# Nanobody mutations against a Bacteroidota Hpt domain

The nanobody covered a largely helical surface of an Hpt domain-containing protein from a Bacteroidota bacterium, where aromatic and aliphatic side chains lay among charged ones. All structures, and all judgments of whether binding rose, fell or held, were computed rather than measured.

Target sequence: MSLPRKSRKGYYDLKYVLQVAGTDEGFVLEMVKYFVQNTPVVLQRLKKYCREENWNDLAAEAHKFAPGLSFLGITVLEEKIRRVEDCATEGARHESLPRLVEEIDKTGNEVVNVLKQDFSLE

Starting nanobody: QVQLVESGGGLVQPGGRLRLSCAASGFLSDFASMQWYRQSPGTERELVAAITLFADRIDYGDSVKGRFTISRDNAKTTVYLEMNSLKPEDTATYYCSAFRRGKTYWGRGTQVTVSS

Modelled complex:
């Protein structure tokens, strides 16, 4: 069975993963599994750091999360996470950050669920 | 602009070792992946090894599995390819490649020649 390349709802696009993986479906599946497993932890950290007004750690977490979103073609999150990084890097409170982090949490969980469905993961 | 500089190529005898380096202009944390490809005259470019930097996951081409190791040094913004048990079939130009924000970048390549 061939692996899905992109979601029906546009929540991911695996063209870059496939450019690297070629015919190695195991590698593609490893990337998807990593994202599904790791994202809930990242979302919890983003919310925690935002609540604590810990801008340095918020910026660092956003910085680390962004490249994987780009590689997996999860553009619905990538713009938002890069804005979180930018705002937090300025080191000042931004009134939009709590809403933006909440939007990332919601959309992030939706992307995880779509990946679980499309790749038959639990 | 991303620049990738390969080094460490050369002439080596069958069964020998080489270590290739790829220095990137910029922080590795900004890249999603880095890879090594190789190409011999008259052939298509083939994947040798890849590392996803955000996940620390590694993939190898079938012909080099068990003989080559990809690794990184975050402090020096460098990715390495340790090449052991080299064979004449490994003779090729080796290219470093990186993915950043929807774009793939390539180095100029370094020559590896395995010959008696």
């Amino acid at each position: 069975m061939s692996l899905p390349r992109k979601s029906r709802k546009g929540y991911y696009d695996l063209k870059y993963v496939l450019q690297v993986a070629g015919t190695d479906e195991g590698f593609v599946l490893e990337m998807v599994k990593y994202f599904v497993q790791n994202t809930p932890v990242v979302l919890q950290r983003l919310k925690k750091y935002c609540r604590e007004e810990n801008w340095n750690d918020l910026a660092a977490e956003a910085h680390k999360f962004a490249p994987g979103l780009s590689f997996l073609g999860i553009t619905v999150l990538e713009e938002k996470i890069r804005r979180v990084e930018d705002c937090a890097t300025e080191g000042a409170r931004h009134e939009s950050l709590p809403r933006l982090v909440e939007e990332i949490d919601k959309t992030g969980n939706e992307v995880v669920n779509v990946l679980k469905q499309d790749f038959s993961l639990e | 602009q991303v620049q990738l500089v390969e080094s460490g190529g050369g002439l080596v005898q069958p069964g020998g070792r080489l270590r290739l380096s790829c220095a990137a202009s910029g922080f590795l944390s900004d890249f999603a992946s880095m890879q090594w490809y190789r190409q011999s005259p008259g052939t298509e470019r083939e994947l040798v090894a890849a590392i996803t930097l955000f996940a620390d996951r590694i993939d190898y081409g079938d012909s080099v599995k068990g003989r080559f190791t990809i690794s990184r040094d975050n402090a020096k913004t460098t990715v390495y390819l340790e090449m052991n048990s080299l064979k004449p079939e490994d003779t090729a130009t080796y290219y470093c490649s990186a993915f950043r924000r929807g774009k793939t970048y390539w180095g100029r390549g370094t020559q590896v020649t395995v010959s008696s």

Numbering ran sequentially along each chain. Each variant was built on, and compared with, the best design so far, called the working design. Residues belong to the binder unless marked as the target's.

## R to F at position 57, G to R at position 102

Under these mutations, the predicted interface became stronger, and both were kept. In CDR2, R57 had touched only target M31, whereas the phenylalanine also reached target F27, E30 and Y34. In CDR3, R102 traded glycine's backbone hydrogen bond to target Y16 for side-chain packing and a salt bridge with target E78. Either could explain the gain.

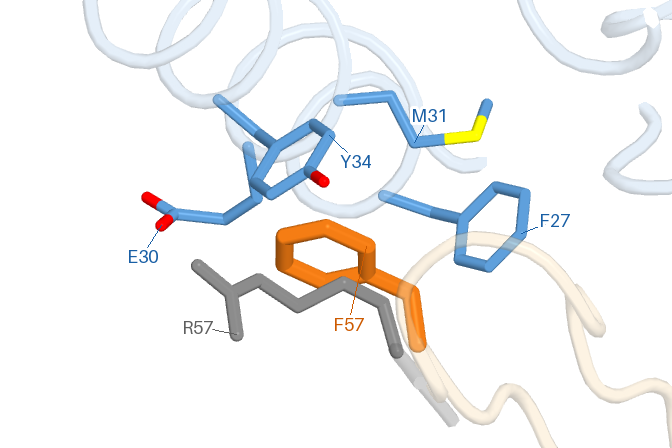
R to F at position 57 beside target F27, E30, M31 and Y34, with the old side chain gray, the new one orange and target residues blue. Each close-up shows one of several predicted models, with close polar atoms joined by dashes; some don't hold up in repeat predictions, and the text doesn't count them.

## T to V at position 52, A to W at position 55

Incorporating this CDR2 pair sharply reduced predicted affinity. V52 added target M31 to its contacts, and W55 extended beyond target Y34 to M31 and F35. D30 lost a salt bridge with target R82, but the contacts did not explain so large a drop.

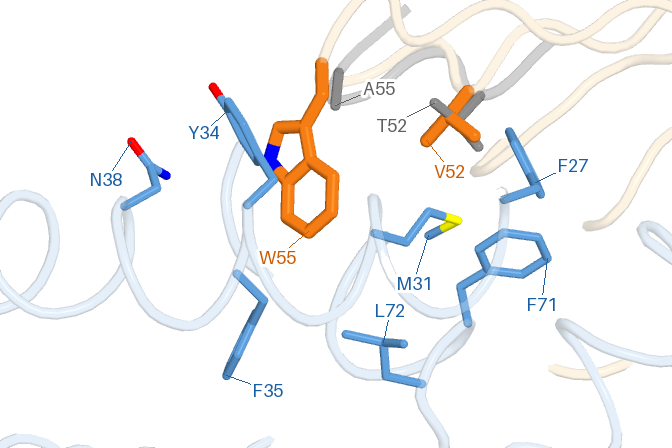
T to V at position 52 and A to W at position 55, with target F27, M31, Y34, F35 and F71.

## F to E at position 31, A to W at position 55, D to W at position 59, T to L at position 104

This set outperformed the working design in prediction and replaced it. The pose shifted, and E31 in CDR1 settled against target H63 and P67, where phenylalanine had only grazed P67. W55 lay against target M31, Y34, F35 and G68 and hydrogen-bonded to the backbone of target K64, so tryptophan was acceptable here in this setting. W59 in CDR2 removed a likely repulsion from target D24 and added contact with target E30. L104 in CDR3 remained peripheral.

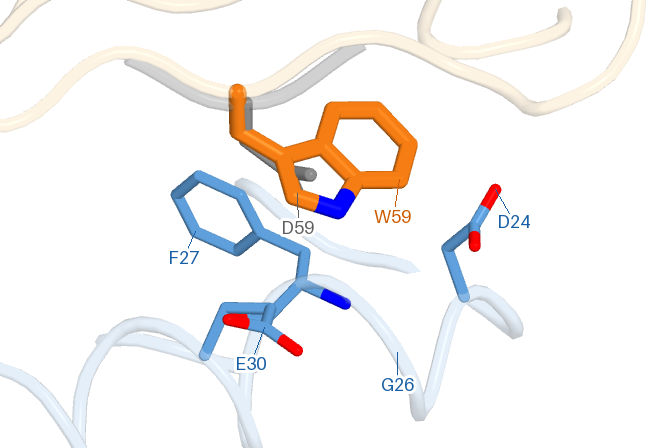
D to W at position 59 near target D24, F27 and E30, with the old binder laid onto the new pose.

## S to Y at position 33, F to I at position 54

These mutations were predicted to leave the binder holding the target less tightly. Y33 in CDR1 added contacts around target F71, but I54 in CDR2 left target P67 and G68 for H63 and K64. A flat ring may have fitted better over the glycine, where the helix has no projecting side chain.

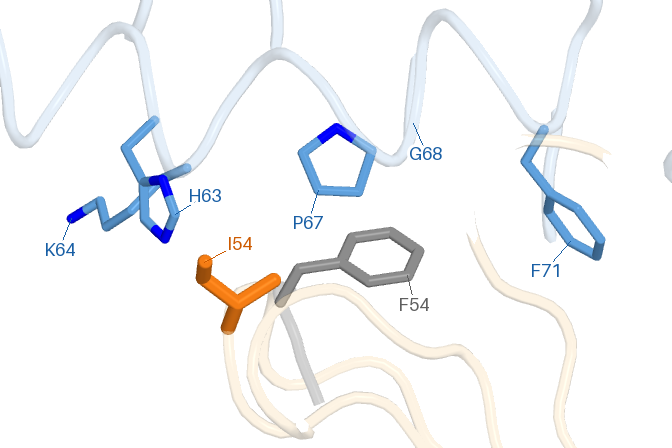
F to I at position 54, with target H63, K64, P67 and G68.

## E to Y at position 31, W to I at position 55, F to R at position 57, W to D at position 59

With this set, the modelled interface weakened. Y31 only brushed target P67, I55 lost the hydrogen bond to target K64, R57 left target M31 and Y34, and D59 again faced the like charge of target D24. Stripping three aromatic side chains from CDR2 plausibly contributed.

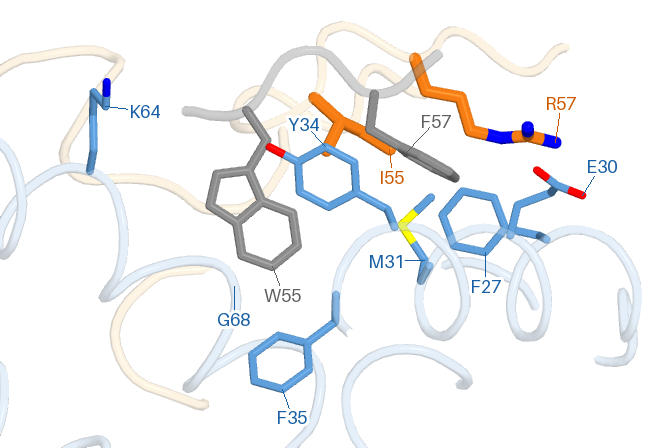
W to I at position 55 and F to R at position 57, with target F27, M31, Y34 and K64.

## W to Y at position 59, L to K at position 104

This pair left expected affinity about unchanged and was not kept. Y59 preserved tryptophan's contacts and hydrogen-bonded to target D24, suggesting that either ring served. K104, like leucine, scarcely reached target Q19 and V20.

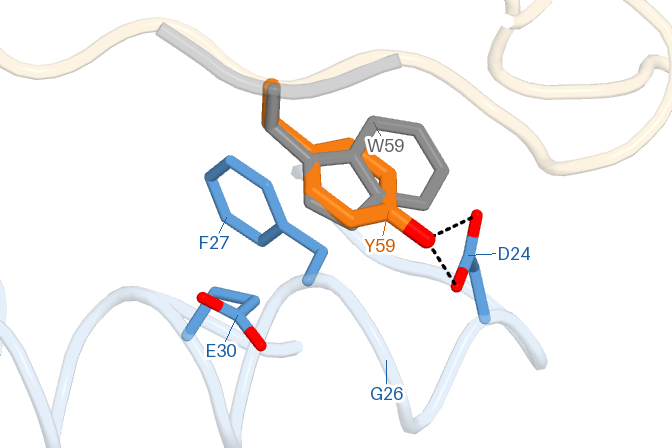
W to Y at position 59, with target D24, G26, F27 and E30.

## S to I at position 33, L to F at position 53

The variant surpassed the working design computationally and took its place. I33 met target F71 as serine had, probably offering the ring a better nonpolar partner. Position 53 in CDR2 had no stable target contact before or after, so the contacts left the source of the gain uncertain.

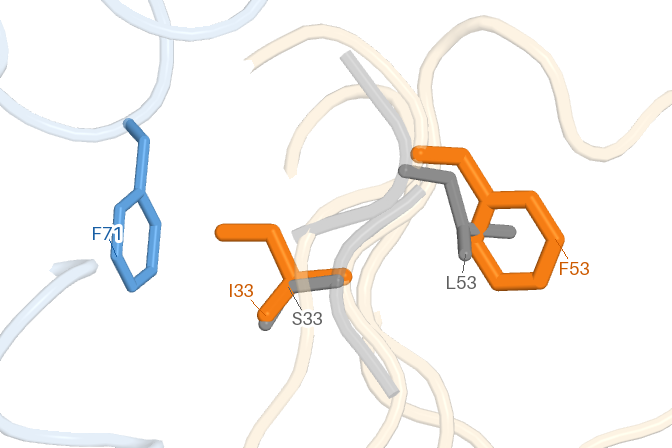
S to I at position 33 and L to F at position 53, with target F71.

## E to D at position 31, W to Y at position 55

Binding was predicted to loosen with these mutations. In the working design E31 now formed a salt bridge with target R82, which the shorter aspartate lost. Y55 gave up target F35 and the hydrogen bond to target K64. Both conservative changes apparently sacrificed reach.

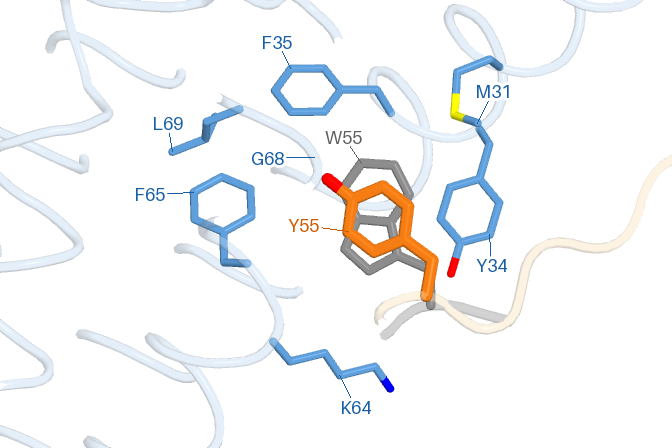
W to Y at position 55, with target M31, Y34, F35, K64 and G68.

## Q to M at position 35, A to F at position 50

Under this pair, the computed interface was about as strong as before, and the working design stood. M35 in CDR1 retained contact with target V20. F50 in CDR2 met target V20, F27, M31 and F71, where alanine had only skimmed F27. However, W55 lost target M31 and F99 lost target V20, perhaps offsetting the added packing.

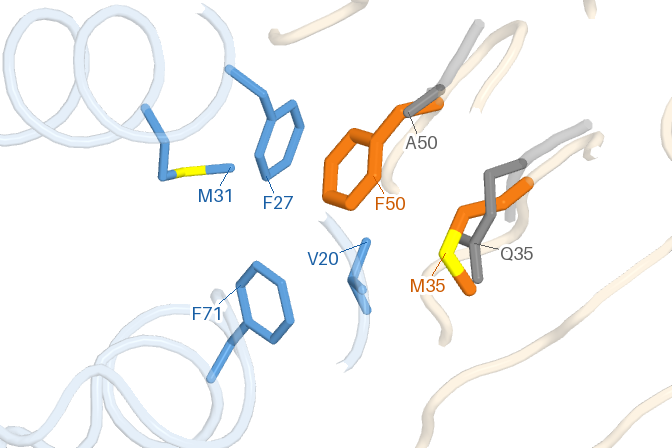
A to F at position 50 and Q to M at position 35, with target V20, F27, M31 and F71.

## F to M at position 57, R to M at position 102

Introducing these methionines lowered predicted affinity. M57 no longer reached target F27, and M102 stayed against target Y16 but could not pair with target E78. Flexible, neutral chains seemingly could not replace the ring, the charge, or both.

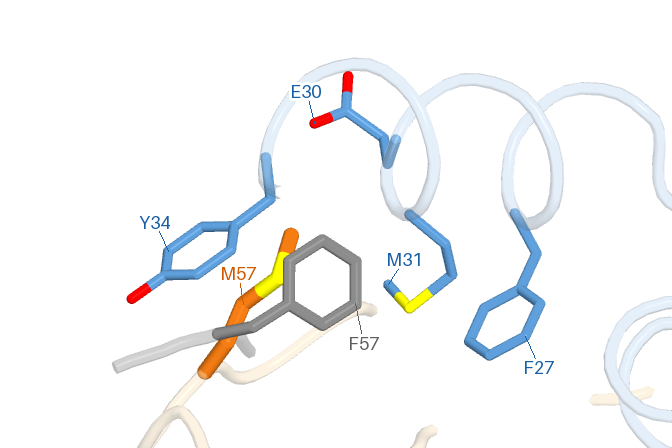
F to M at position 57, with target F27, E30, M31 and Y34.

## E to Y at position 31, F to W at position 99

This variant fell short of the working design in the modelling. Y31 had no stable contact, forfeiting target P67 and the salt bridge with target R82. In CDR3, the bulkier W99 kept target Y16 and F71 but exchanged target V20 for S70.

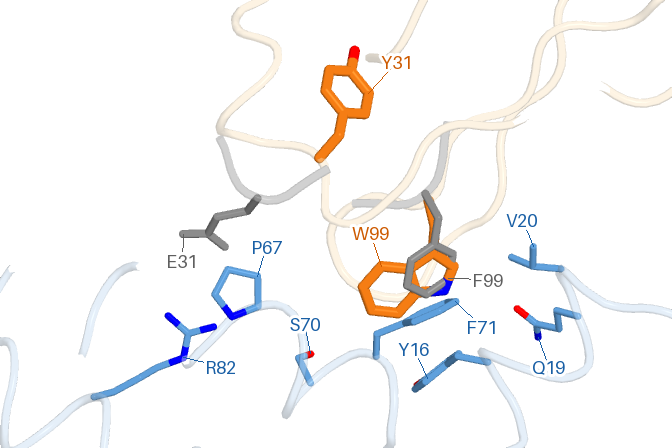
F to W at position 99 and E to Y at position 31, with target Y16, V20, P67, F71 and R82.

## F to V at position 54, F to L at position 57

These mutations were expected to leave the binder far more loosely attached. V54 lost target G68, L57 lost target F27 and E30, and the backbone hydrogen bond from D56 to target Y34 disappeared. Hydrophobicity without the breadth of a ring appeared insufficient.

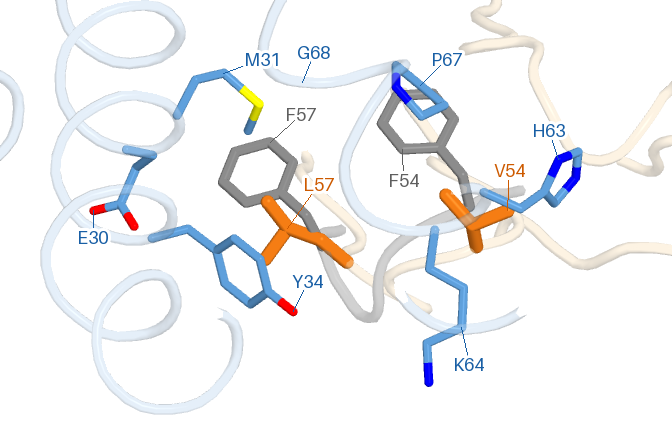
F to L at position 57 and F to V at position 54, with target M31, Y34, P67 and G68.

## I to Q at position 33, Q to L at position 35

Under this CDR1 pair, the predicted interface became much weaker. The two positions still touched target F71 and V20, respectively, but W55 and D56 lost their hydrogen bonds to target K64 and Y34, although W55 gained one to Y34. A polar amide may have suited target F71 poorly.

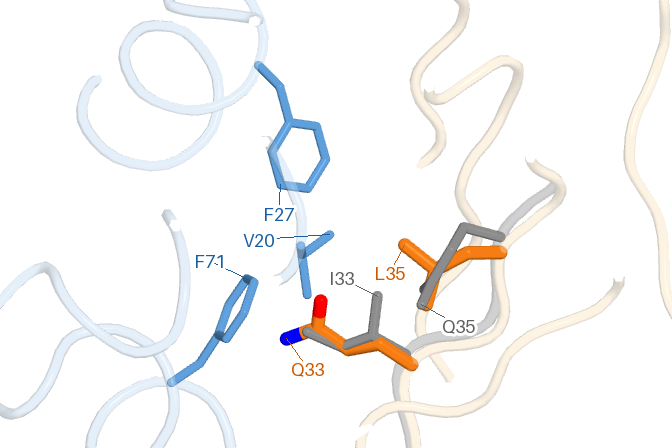
I to Q at position 33 and Q to L at position 35, with target V20 and F71.

## D to E at position 30, F to M at position 54

Incorporating these mutations reduced modelled affinity. E30 in CDR1 preserved the hydrogen bond to target H63. M54, like isoleucine earlier, moved from target P67 and G68 to H63 and K64, making the missing ring the likelier cause.

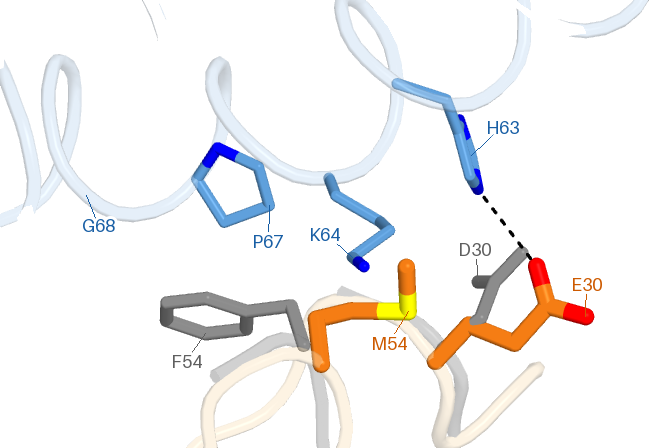
F to M at position 54 and D to E at position 30, with target H63, K64, P67 and G68.

## E to K at position 31, D to T at position 56, R to L at position 102, L to Y at position 104

This set underperformed the working design in prediction. K31 put a positive charge beside target R82, and L102 lost the salt bridge with target E78. These changes probably outweighed new hydrogen bonds from T56 in CDR2 to target Y34 and from Y104 to the backbone of target Y16.

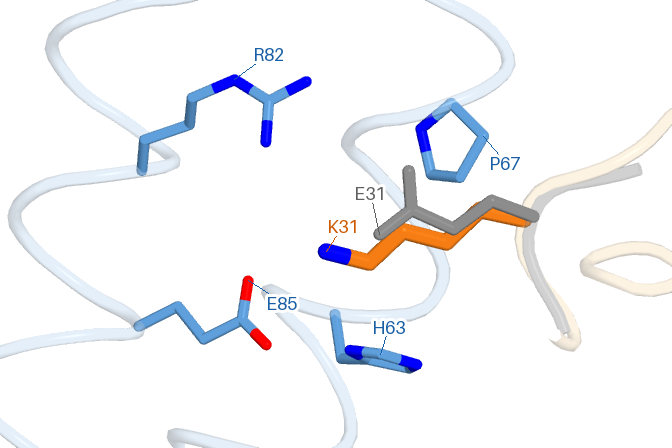
E to K at position 31, with target H63, P67 and R82.

## W to M at position 59, F to L at position 99

Binding was computed to be much looser with this pair. M59 lost target D24, and W55 lost its hydrogen bond to target K64. L99 touched target Y16, V20 and F71 as before, though perhaps less fully than a ring.

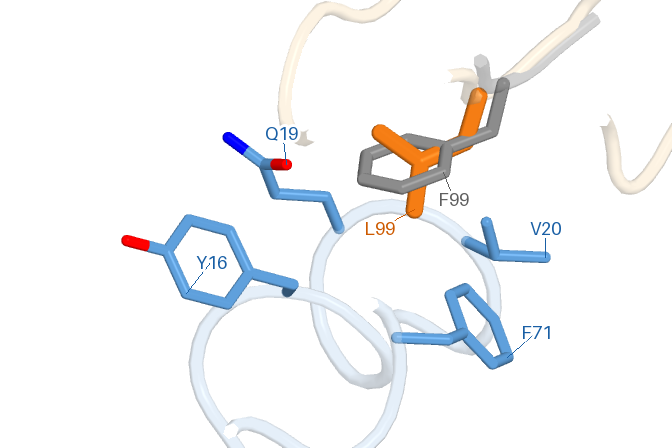
F to L at position 99, with target Y16, V20 and F71.

## I to V at position 33, F to Y at position 54

With these mutations, the predicted interface was neither clearly stronger nor weaker, and they were not adopted. V33 stayed on target F71 and Y54 on target P67 and G68, preserving a branched nonpolar chain and a ring where each seemed to fit.

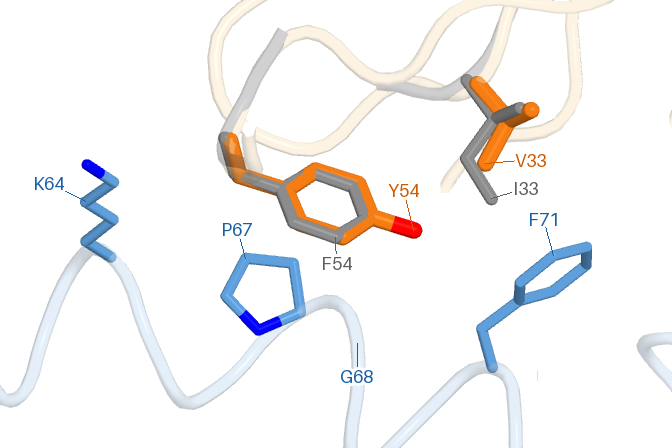
F to Y at position 54 and I to V at position 33, with target P67, G68 and F71.

## Q to L at position 35, T to R at position 52

Incorporating this pair greatly reduced expected affinity. L35 still met target V20. Where threonine had grazed target M31, R52 hydrogen-bonded to the backbone of target K64, while F54 lost target P67 and G68 and E31 lost its salt bridge. Arginine may have displaced its neighbors, although L35 was also present in an earlier large loss.

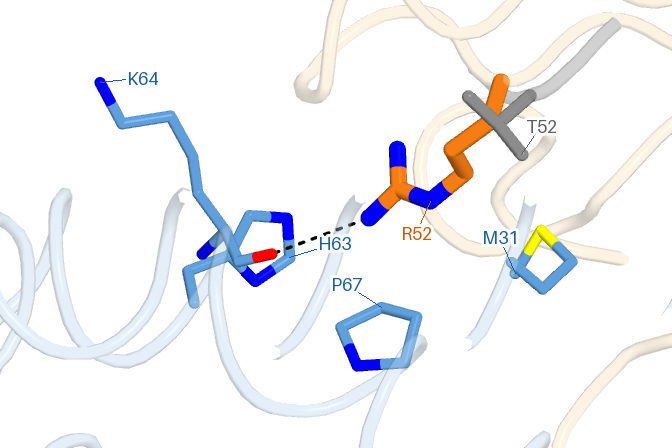
T to R at position 52, with target M31, K64 and P67.

## D to E at position 56, R to I at position 101

This variant roughly matched the working design in prediction and was not retained. E56 kept the backbone hydrogen bond to target Y34, which needs no particular side chain. I101 in CDR3 removed a like charge near target R82 but made no lasting contact.

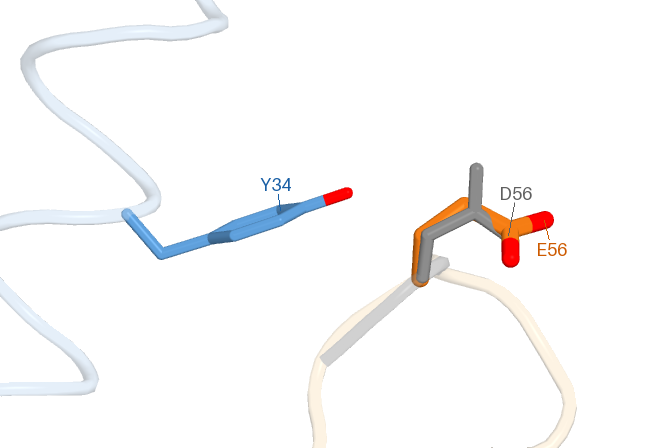
D to E at position 56, with target Y34.

## The final design and the target's preferences

The best design was the variant that introduced I33 and F53, and it also carried E31, W55, F57, W59, R102 and L104. It was predicted to bind far better than the start, with a confidently modelled interface.

Final nanobody: QVQLVESGGGLVQPGGRLRLSCAASGFLSDEAIMQWYRQSPGTERELVAAITFFWDFIWYGDSVKGRFTISRDNAKTTVYLEMNSLKPEDTATYYCSAFRRRKLYWGRGTQVTVSS

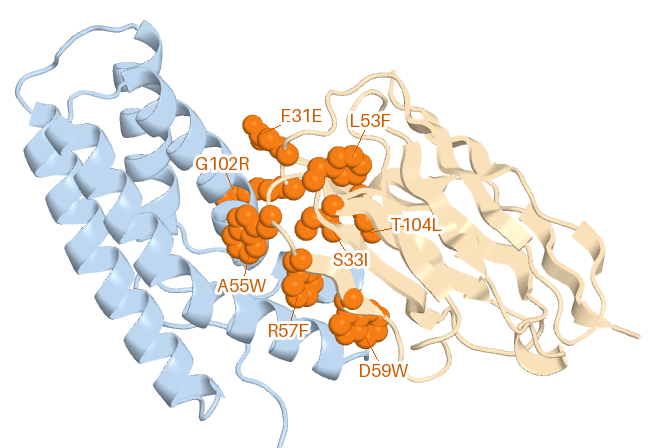
The final complex, with the target pale blue, the binder pale orange and side chains differing from the start as orange spheres.

Because mutations were always combined, individual preferences remained inferences. The predictions favored an aromatic CDR2: F or Y at 54 over target P67 and G68, W at 55 reaching target F35 and K64, F at 57 across target F27, M31 and Y34, and W or Y at 59 beside target D24. Target F71 was best served by I or V at 33 and F at 99. At the edges, E31 and R102 complemented target R82 and E78.

The predictions disfavored replacing those rings with aliphatic chains, shortening or reversing the charge at 31, neutralizing 102, and placing an acid at 59. Variants with L at 35, or V or R at 52, fared especially poorly, whereas positions 56, 101 and 104 tolerated some change.